The target is an IrrE N-terminal-like domain-containing protein from Bacillaceae.

Target sequence: MLYIRQVEEIIKDTLLEHQLDINYEINNKLPAPMSYNVSTNTVNFNYLQINGYMSKIKVNEPEENIVKIILYHEIGYYLTFKKHKHDLRTLMYGEDEEIEELKSVIETNAWNYGRAFVPDHLLETYDLVREKDESLLQGLR

Starting antibody Fv, with heavy (HC) and light (LC) chains each numbered sequentially: VH: QITLKESGPTLVKPTQTLTLTCTFSGFSLTTTGMTVSWIRQPPGKALEWLALIWYNDAKSNNPSLKSRLTVTKDTSKNQVVLTMTNMDPVDTATYYCARSKSGGPFDYWGQGTLVTVSS VL: DIQMTQSPSSLSTSVGDRVTITCRASQGIVFFLAWYQQKPGKAPKLLIYEADDLQSGVASRFSGSGSGTDFTFTISSLQPEDVATYFCQQYLRTPYTFGQGTKLEIK

Here is the predicted structure of the unmutated complex.
Amino acid sequence: MLYIRQVEEIIKDTLLEHQLDINYEINNKLPAPMSYNVSTNTVNFNYLQINGYMSKIKVNEPEENIVKIILYHEIGYYLTFKKHKHDLRTLMYGEDEEIEELKSVIETNAWNYGRAFVPDHLLETYDLVREKDESLLQGLR
Amino acid sequence: QITLKESGPTLVKPTQTLTLTCTFSGFSLTTTGMTVSWIRQPPGKALEWLALIWYNDAKSNNPSLKSRLTVTKDTSKNQVVLTMTNMDPVDTATYYCARSKSGGPFDYWGQGTLVTVSS
Amino acid sequence: DIQMTQSPSSLSTSVGDRVTITCRASQGIVFFLAWYQQKPGKAPKLLIYEADDLQSGVASRFSGSGSGTDFTFTISSLQPEDVATYFCQQYLRTPYTFGQGTKLEIK
Repeated sequence: MLYIRQVEEIIKDTLLEHQLDINYEINNKLPAPMSYNVSTNTVNFNYLQINGYMSKIKVNEPEENIVKIILYHEIGYYLTFKKHKHDLRTLMYGEDEEIEELKSVIETNAWNYGRAFVPDHLLETYDLVREKDESLLQGLR
Repeated sequence: QITLKESGPTLVKPTQTLTLTCTFSGFSLTTTGMTVSWIRQPPGKALEWLALIWYNDAKSNNPSLKSRLTVTKDTSKNQVVLTMTNMDPVDTATYYCARSKSGGPFDYWGQGTLVTVSS
Repeated sequence: DIQMTQSPSSLSTSVGDRVTITCRASQGIVFFLAWYQQKPGKAPKLLIYEADDLQSGVASRFSGSGSGTDFTFTISSLQPEDVATYFCQQYLRTPYTFGQGTKLEIK
């Protein structure tokens, strides 16, 4: 179990290591471990949701590394929206079916782009977390 | 107008320490995400990145030269200084300083200064 | 370290021809790739960033494409002033690394 300051420091150090100009902010009302807010260029995190997520995916990895993996996925969102800015218009004004198709593409891109930041020794765990995350979403439908 | 200019000795003897200064204008190294790097190019050869310093004083050196390189800044003078120890004739190159912003490419370069290492 | 491999090492072609230069990264760099032009005795000039975005003030005949490990730089119609050495650079992570360059000449 990680404390709020440990999570914040992991996020700060990881963003600095990769020279990413992304803000980060505690959001105790966030219904997910982390989210990337395009309009504020900010990774929001909820430490309780992070700890709950780690207990659900149950991977054999130090908790610090799981926080990094969650963050790499959010960095993937940052890169996706940085490169594909027109997707924001579709998310705001598109038809329901169009929005759902785009969300699936954005999710795939986020995992793929985030993967480029993952150190070699964490790649297998990153892919495992991705698989477990997708299984969790399917089970909750 | 954004400019960068390298200054320092043009001739250095083997084993000596090289000190180069990058003086820039039109931007500040106090701006979030701003980075200044040193890059060199031996005559007729590929560019080699040497080191960088960030707005927040974080530093990174090319591992192949790590113990030889020191980079510092004086933001009040708009200067970045490279120190490179134990110079050798293979270090003969044109030395550039260049800026980048928020993890971007090198969008502005100095004109470069040729440093010859010879006895 | 991420190695950048450029092809060809030199190219001689005619004014008006389409020029293609390739760059391969030893591991994935997403789109963190830049293309530079360098004329003799001059500093490099940034042409393309993020693999396919044209730098402000650069002629539209220059373009880039690719993502991941394989990237392409194109001059749609070669002009006399385009005689230079061109090289790619990854800027995903330090040490930043450059391709060895492609010397472009006119026949």

Nothing here has been measured; every structure and every effect on binding is a computed prediction.

If the starting design undergoes LC p.Gly28Val/p.Thr94Ile, its complex with the target is predicted to form about as readily. LC position 28 only grazes target Ala116, and LC position 94 only grazes target Gln19, before and after the edits. The added hydrophobic bulk finds no firm seat, and LC Tyr96 loses its hydrogen bond to target Gln19. The starting design remains the current lead.

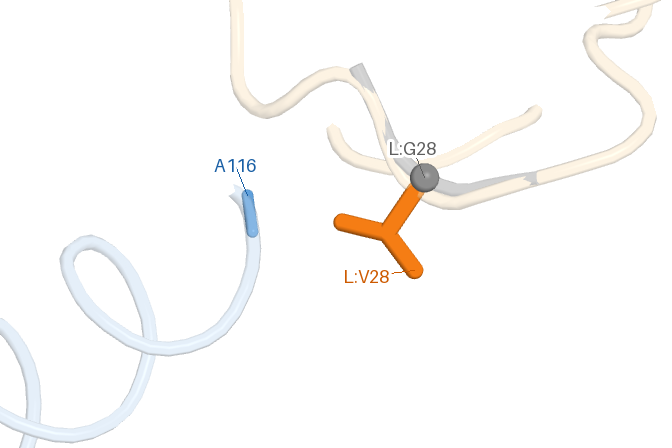
LC p.Gly28Val is shown near target Ala116, with the old side chain gray, the new one orange and the target blue. The close-ups each come from a single predicted structure, whose polar contacts are dashed; the description keeps to bonds found in a majority of the models.

LC p.Asp53Lys/p.Leu92Val weakens predicted binding. In the current lead, LC Asp53 forms a salt bridge with target Lys83, and LC Leu92 rests against target Ala116 and Phe117. The mutant cannot be placed reliably on the target, so its contacts are unknown. Charge repulsion or the shorter reach of valine could be responsible, and neither edit is kept.

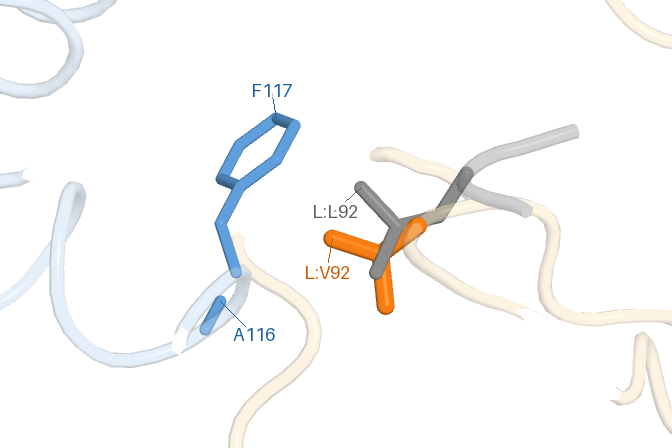
LC p.Leu92Val is shown with target Ala116 and Phe117.

As a variant of the current lead, LC p.Asp53Arg/p.Arg93Phe is expected to be about as effective a binder. LC Arg53 trades the salt bridge for a hydrogen bond to the backbone of target Lys83, bringing two positive charges close. LC Phe93 replaces a hydrogen bond to the backbone of target Ala116 with packing against that residue and target Phe117. Contacts from HC Trp54 to target Leu16 and from LC Tyr96 to target Gln19 are lost. Gains and losses may cancel, and the current lead stands.

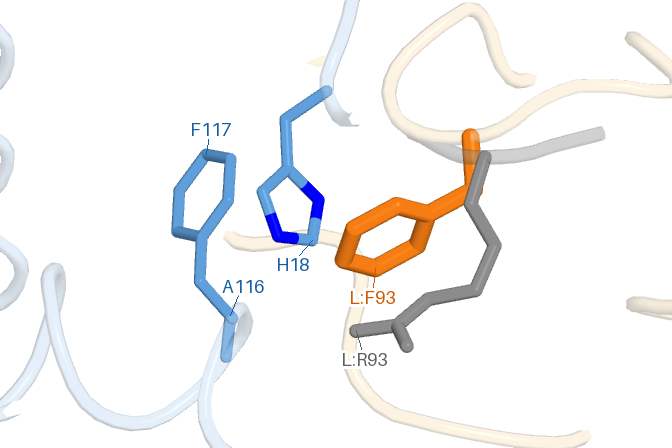
LC p.Arg93Phe is shown with target His18, Ala116 and Phe117.

With LC p.Asp53Asn, the complex is predicted to form about as readily. The neutral amide in CDR-L2 only brushes target Lys83, so this salt bridge appears dispensable, perhaps because LC Asp52 also pairs with that lysine. The edit is not carried forward.

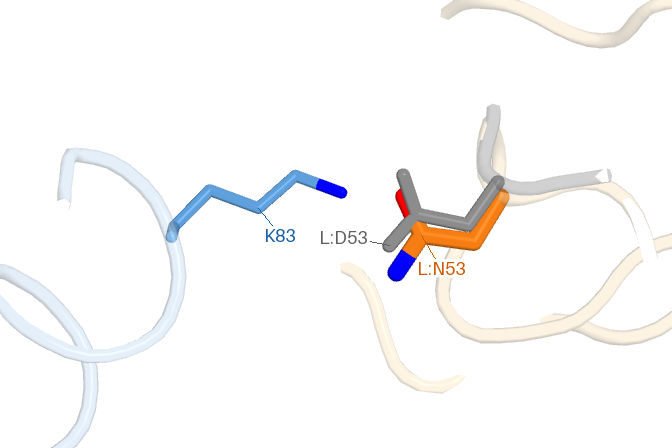
LC p.Asp53Asn is shown with target Lys83.

LC p.Phe31Asp greatly weakens predicted binding. The original ring in CDR-L1 lies against target Leu79 and Lys83, whereas the mutant yields no dependable bound structure. A short, charged aspartate is probably a poor substitute for a ring that can cover both a leucine and the hydrocarbon stem of a lysine. LC Phe31 stays.

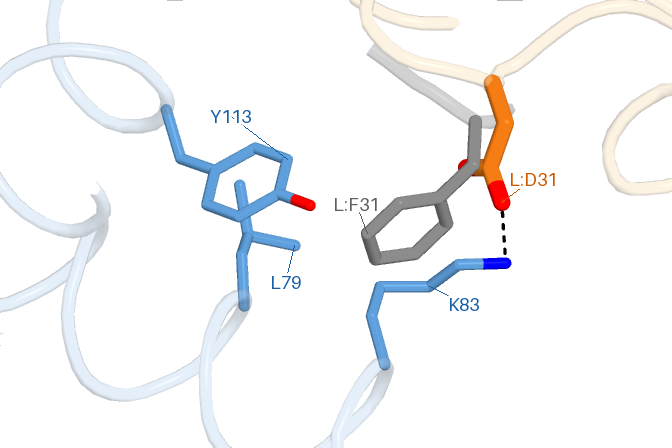
LC p.Phe31Asp is shown with target Leu79, Lys83 and Tyr113.

The mutant LC p.Val30Leu is modelled as a binder roughly equal to the current lead. Valine at this CDR-L1 position touches target Tyr113, and the longer leucine also reaches target Ala116. The wider contact brings no evident advantage, so valine is retained.

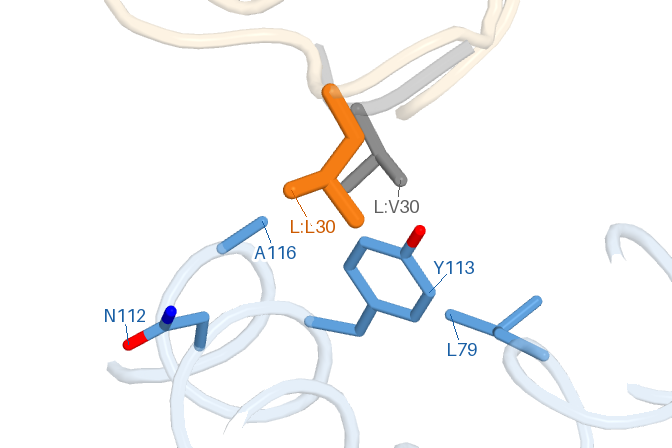
LC p.Val30Leu is shown with target Leu79, Asn112, Tyr113 and Ala116.

If the binder undergoes HC p.Gly33Thr/p.Gly103Leu, its complex is expected to form more readily. HC Gly33 in CDR-H1 has no stable target contact, while threonine there meets target Asp21. HC Gly103 in CDR-H3 merely skims target Gln19, while leucine settles against target Leu20 and Phe117. HC Ser102 also gains a hydrogen bond to the backbone of target Gln19, as LC Tyr96 loses its bond to that residue. Burying more hydrophobic surface plausibly helps, although the two edits cannot be credited separately. The double mutant becomes the current lead.

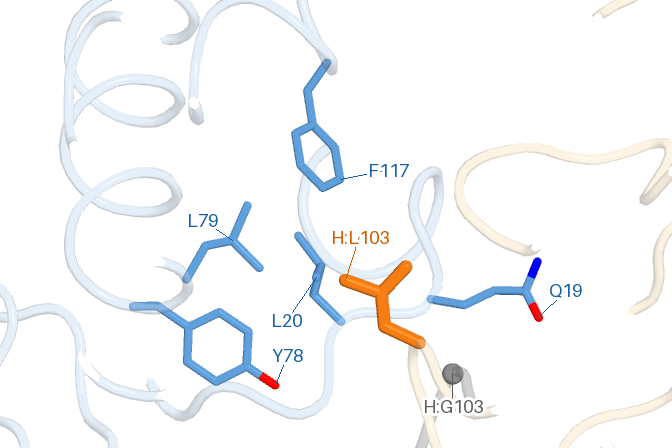
HC p.Gly103Leu is shown with target Gln19, Leu20, Tyr78, Leu79 and Phe117.

HC p.Trp54Ser leaves predicted binding essentially unchanged. The tryptophan in CDR-H2 covers target Leu16 and Gln19, while serine keeps only a glancing contact with the glutamine. The contacts do not explain why this loss costs so little. Tryptophan is retained.

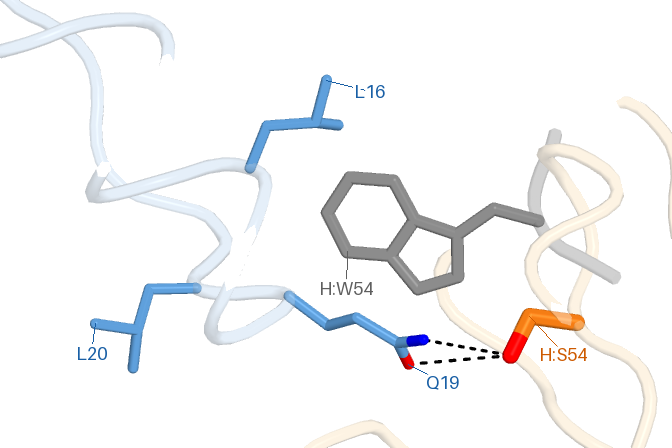
HC p.Trp54Ser is shown with target Leu16, Gln19 and Leu20.

As a variant of the current lead, HC p.Ser100His is predicted to be a stronger binder. Neither serine nor histidine at this CDR-H3 position touches the target consistently. Nearby, HC Ser102 gains packing against target Gln19, while HC Trp54 loses contact with target Leu16. The benefit is probably indirect, perhaps through the shape of the loop. This mutant becomes the current lead.

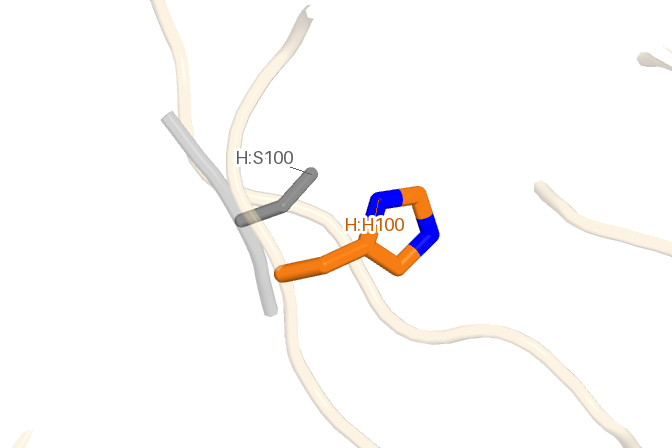
HC p.Ser100His is shown, with no target residue close enough to draw.

If this new lead undergoes HC p.Trp54Ser, its complex is predicted to form less readily. The tryptophan now leans on target Gln19 alone, and serine makes no lasting contact. HC Ser102 also loses its packing against that glutamine. The same edit was neutral earlier, which suggests that the ring matters more once HC His100 is present: a residue's value can depend on its background. Tryptophan stays.

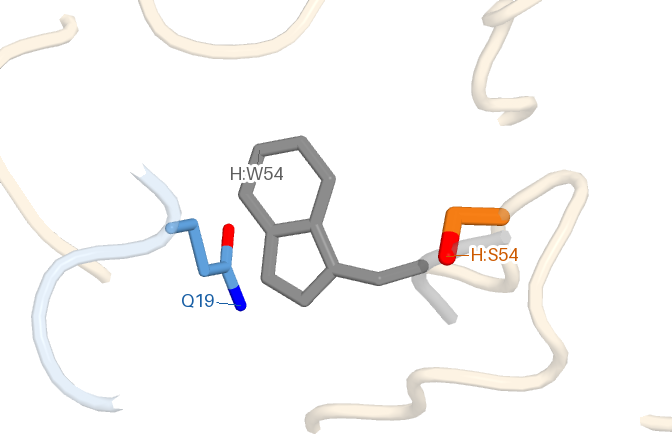
HC p.Trp54Ser is shown with target Gln19.

HC p.Asn56Asp leaves computed binding about the same. The CDR-H2 asparagine only brushes target Leu16 and Gln19, and aspartate has no persistent contact. So peripheral a position probably has little to lose, and the current lead is unchanged.

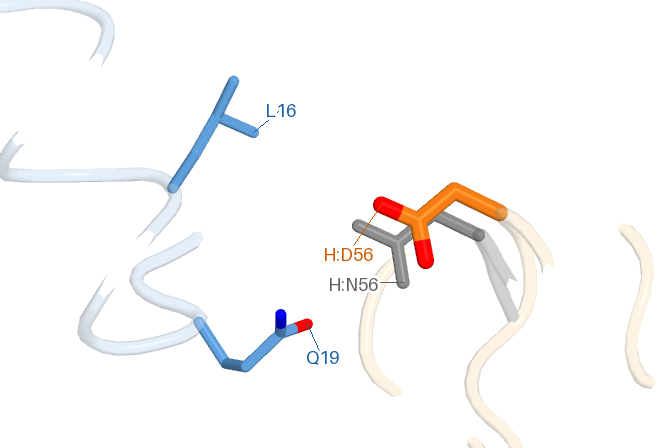
HC p.Asn56Asp is shown with target Leu16 and Gln19.

The mutant LC p.Val30Ile is expected to bind about as well as the current lead. Like leucine before it, isoleucine keeps the contact with target Tyr113 and adds target Ala116. Valine seems to supply enough hydrophobic surface already, and it remains.

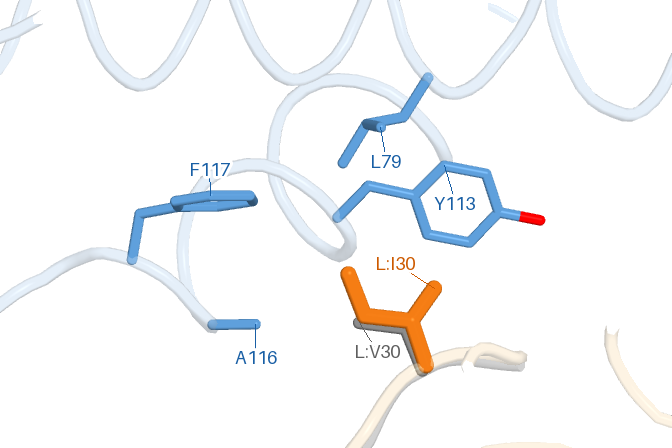
LC p.Val30Ile is shown with target Leu79, Tyr113, Ala116 and Phe117.

With HC p.Thr32Ser/p.Trp54Phe, the complex is predicted to form less readily. HC position 32 makes no stable target contact with either side chain, and HC Phe54 still lies against target Gln19, so the contacts offer no clear explanation. The smaller ring or a subtle change in CDR-H1 could be responsible. Both edits are set aside.

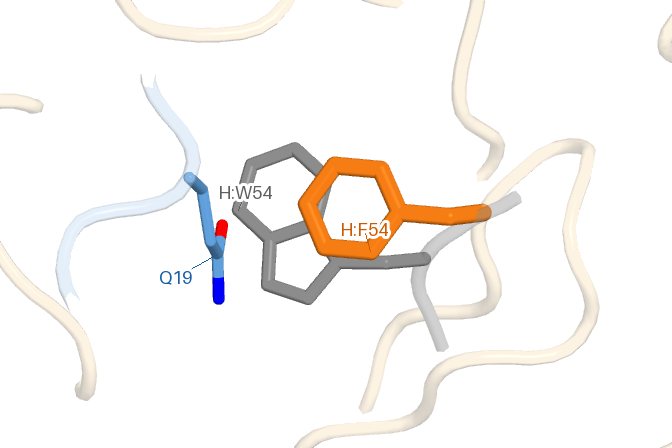
HC p.Trp54Phe is shown with target Gln19.

HC p.Ala58His/LC p.Val30Glu greatly weakens predicted binding. Yet HC His58 firms up a marginal contact with target Gln19, and LC Glu30 reaches target Ala116 as well as Tyr113. Hydrogen bonds appear from HC Thr33 to target Asp21 and from LC Tyr96 to target Gln19, although HC Ser102 loses its packing on that glutamine. One possible cost is stripping water from a carboxylate at a site where three aliphatic residues serve comparably, but the histidine cannot be ruled out. Neither edit is kept.

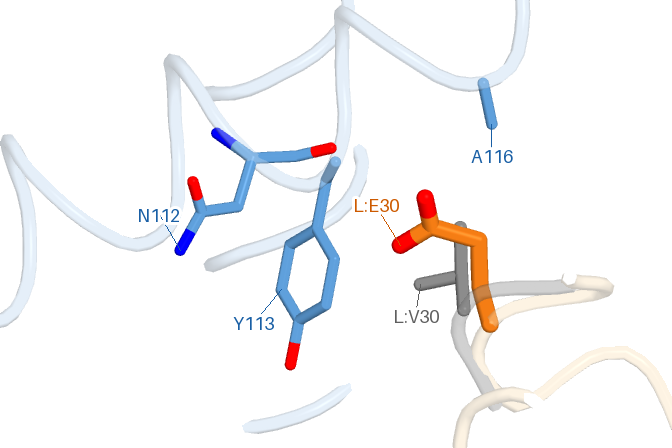
LC p.Val30Glu is shown with target Asn112, Tyr113 and Ala116.

As a variant of the current lead, LC p.Phe32Tyr is predicted to be a far weaker binder. Both rings sit against target Leu79, so this CDR-L1 contact does not explain the difference. The added hydroxyl may crowd the interface or become buried without a partner. The edit is dropped.

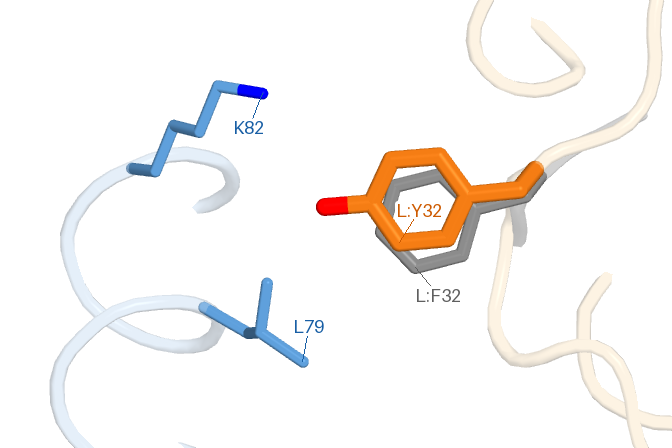
LC p.Phe32Tyr is shown with target Leu79 and Lys82.

If the binder undergoes LC p.Phe32Leu, its complex is expected to form more readily. Leucine preserves the contact with target Leu79. HC Ser102 gains a hydrogen bond to the backbone of target Asp21 while losing its packing on target Gln19, and the backbone of HC Leu103 gains a hydrogen bond to target Lys82. Together with the tyrosine result, this suggests a tight, nonpolar site where a smaller side chain lets CDR-H3 settle more favorably. This mutant becomes the current lead.

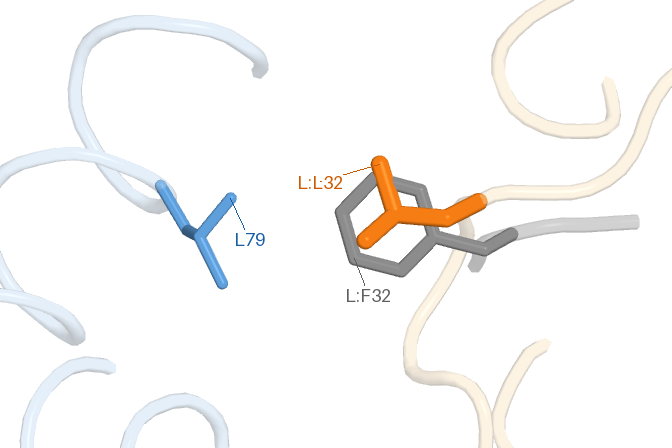
LC p.Phe32Leu is shown with target Leu79.

The best design of the series carries HC p.Gly33Thr/p.Ser100His/p.Gly103Leu and LC p.Phe32Leu. It is predicted to bind far better than the starting design, and its interface is modelled with confidence.

Final sequence: VH: QITLKESGPTLVKPTQTLTLTCTFSGFSLTTTTMTVSWIRQPPGKALEWLALIWYNDAKSNNPSLKSRLTVTKDTSKNQVVLTMTNMDPVDTATYYCARHKSLGPFDYWGQGTLVTVSS VL: DIQMTQSPSSLSTSVGDRVTITCRASQGIVFLLAWYQQKPGKAPKLLIYEADDLQSGVASRFSGSGSGTDFTFTISSLQPEDVATYFCQQYLRTPYTFGQGTKLEIK

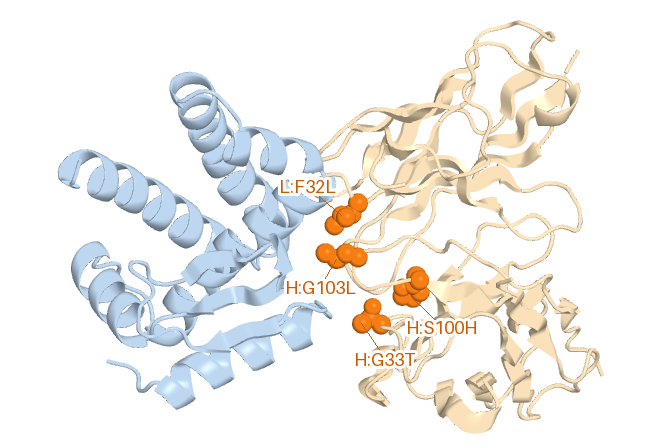
The final complex is shown with the target pale blue, the binder pale orange and the side chains that differ from the start as orange spheres.

The predictions favor a binder that lays nonpolar side chains against the target's helices. LC Phe31 covers target Leu79, Lys83 and Tyr113, LC Leu32 meets target Leu79, and LC Leu92 rests on target Ala116 and Phe117. Leucine is preferred to either ring tried at LC position 32, while valine, leucine and isoleucine serve similarly at LC position 30, against target Tyr113. Acidic CDR-L2 residues complement the target's lysines: LC Glu50 pairs with target Lys82, and LC Asp52 and Asp53 with target Lys83, although the charge at LC position 53 appears optional.

At the target loop from Gln19 to Asp21, the predictions favor heavy-chain packing supported by hydrogen bonds. HC Leu103, introduced together with Thr33, spans target Leu20 and the helical Tyr78. HC Trp54 supplies a large ring against target Gln19, HC Ser102 bonds to the loop's backbone, and HC Tyr55 bonds to target Asp21. HC His100 seems to help without direct contact.

The predictions argue most clearly against aspartate at LC position 31, tyrosine at LC position 32 and, once HC His100 is present, serine at HC position 54. LC Glu30, LC Val92 and HC Phe54 also merit caution, though each appears only alongside another edit. Extra contacts alone do not ensure stronger predicted binding.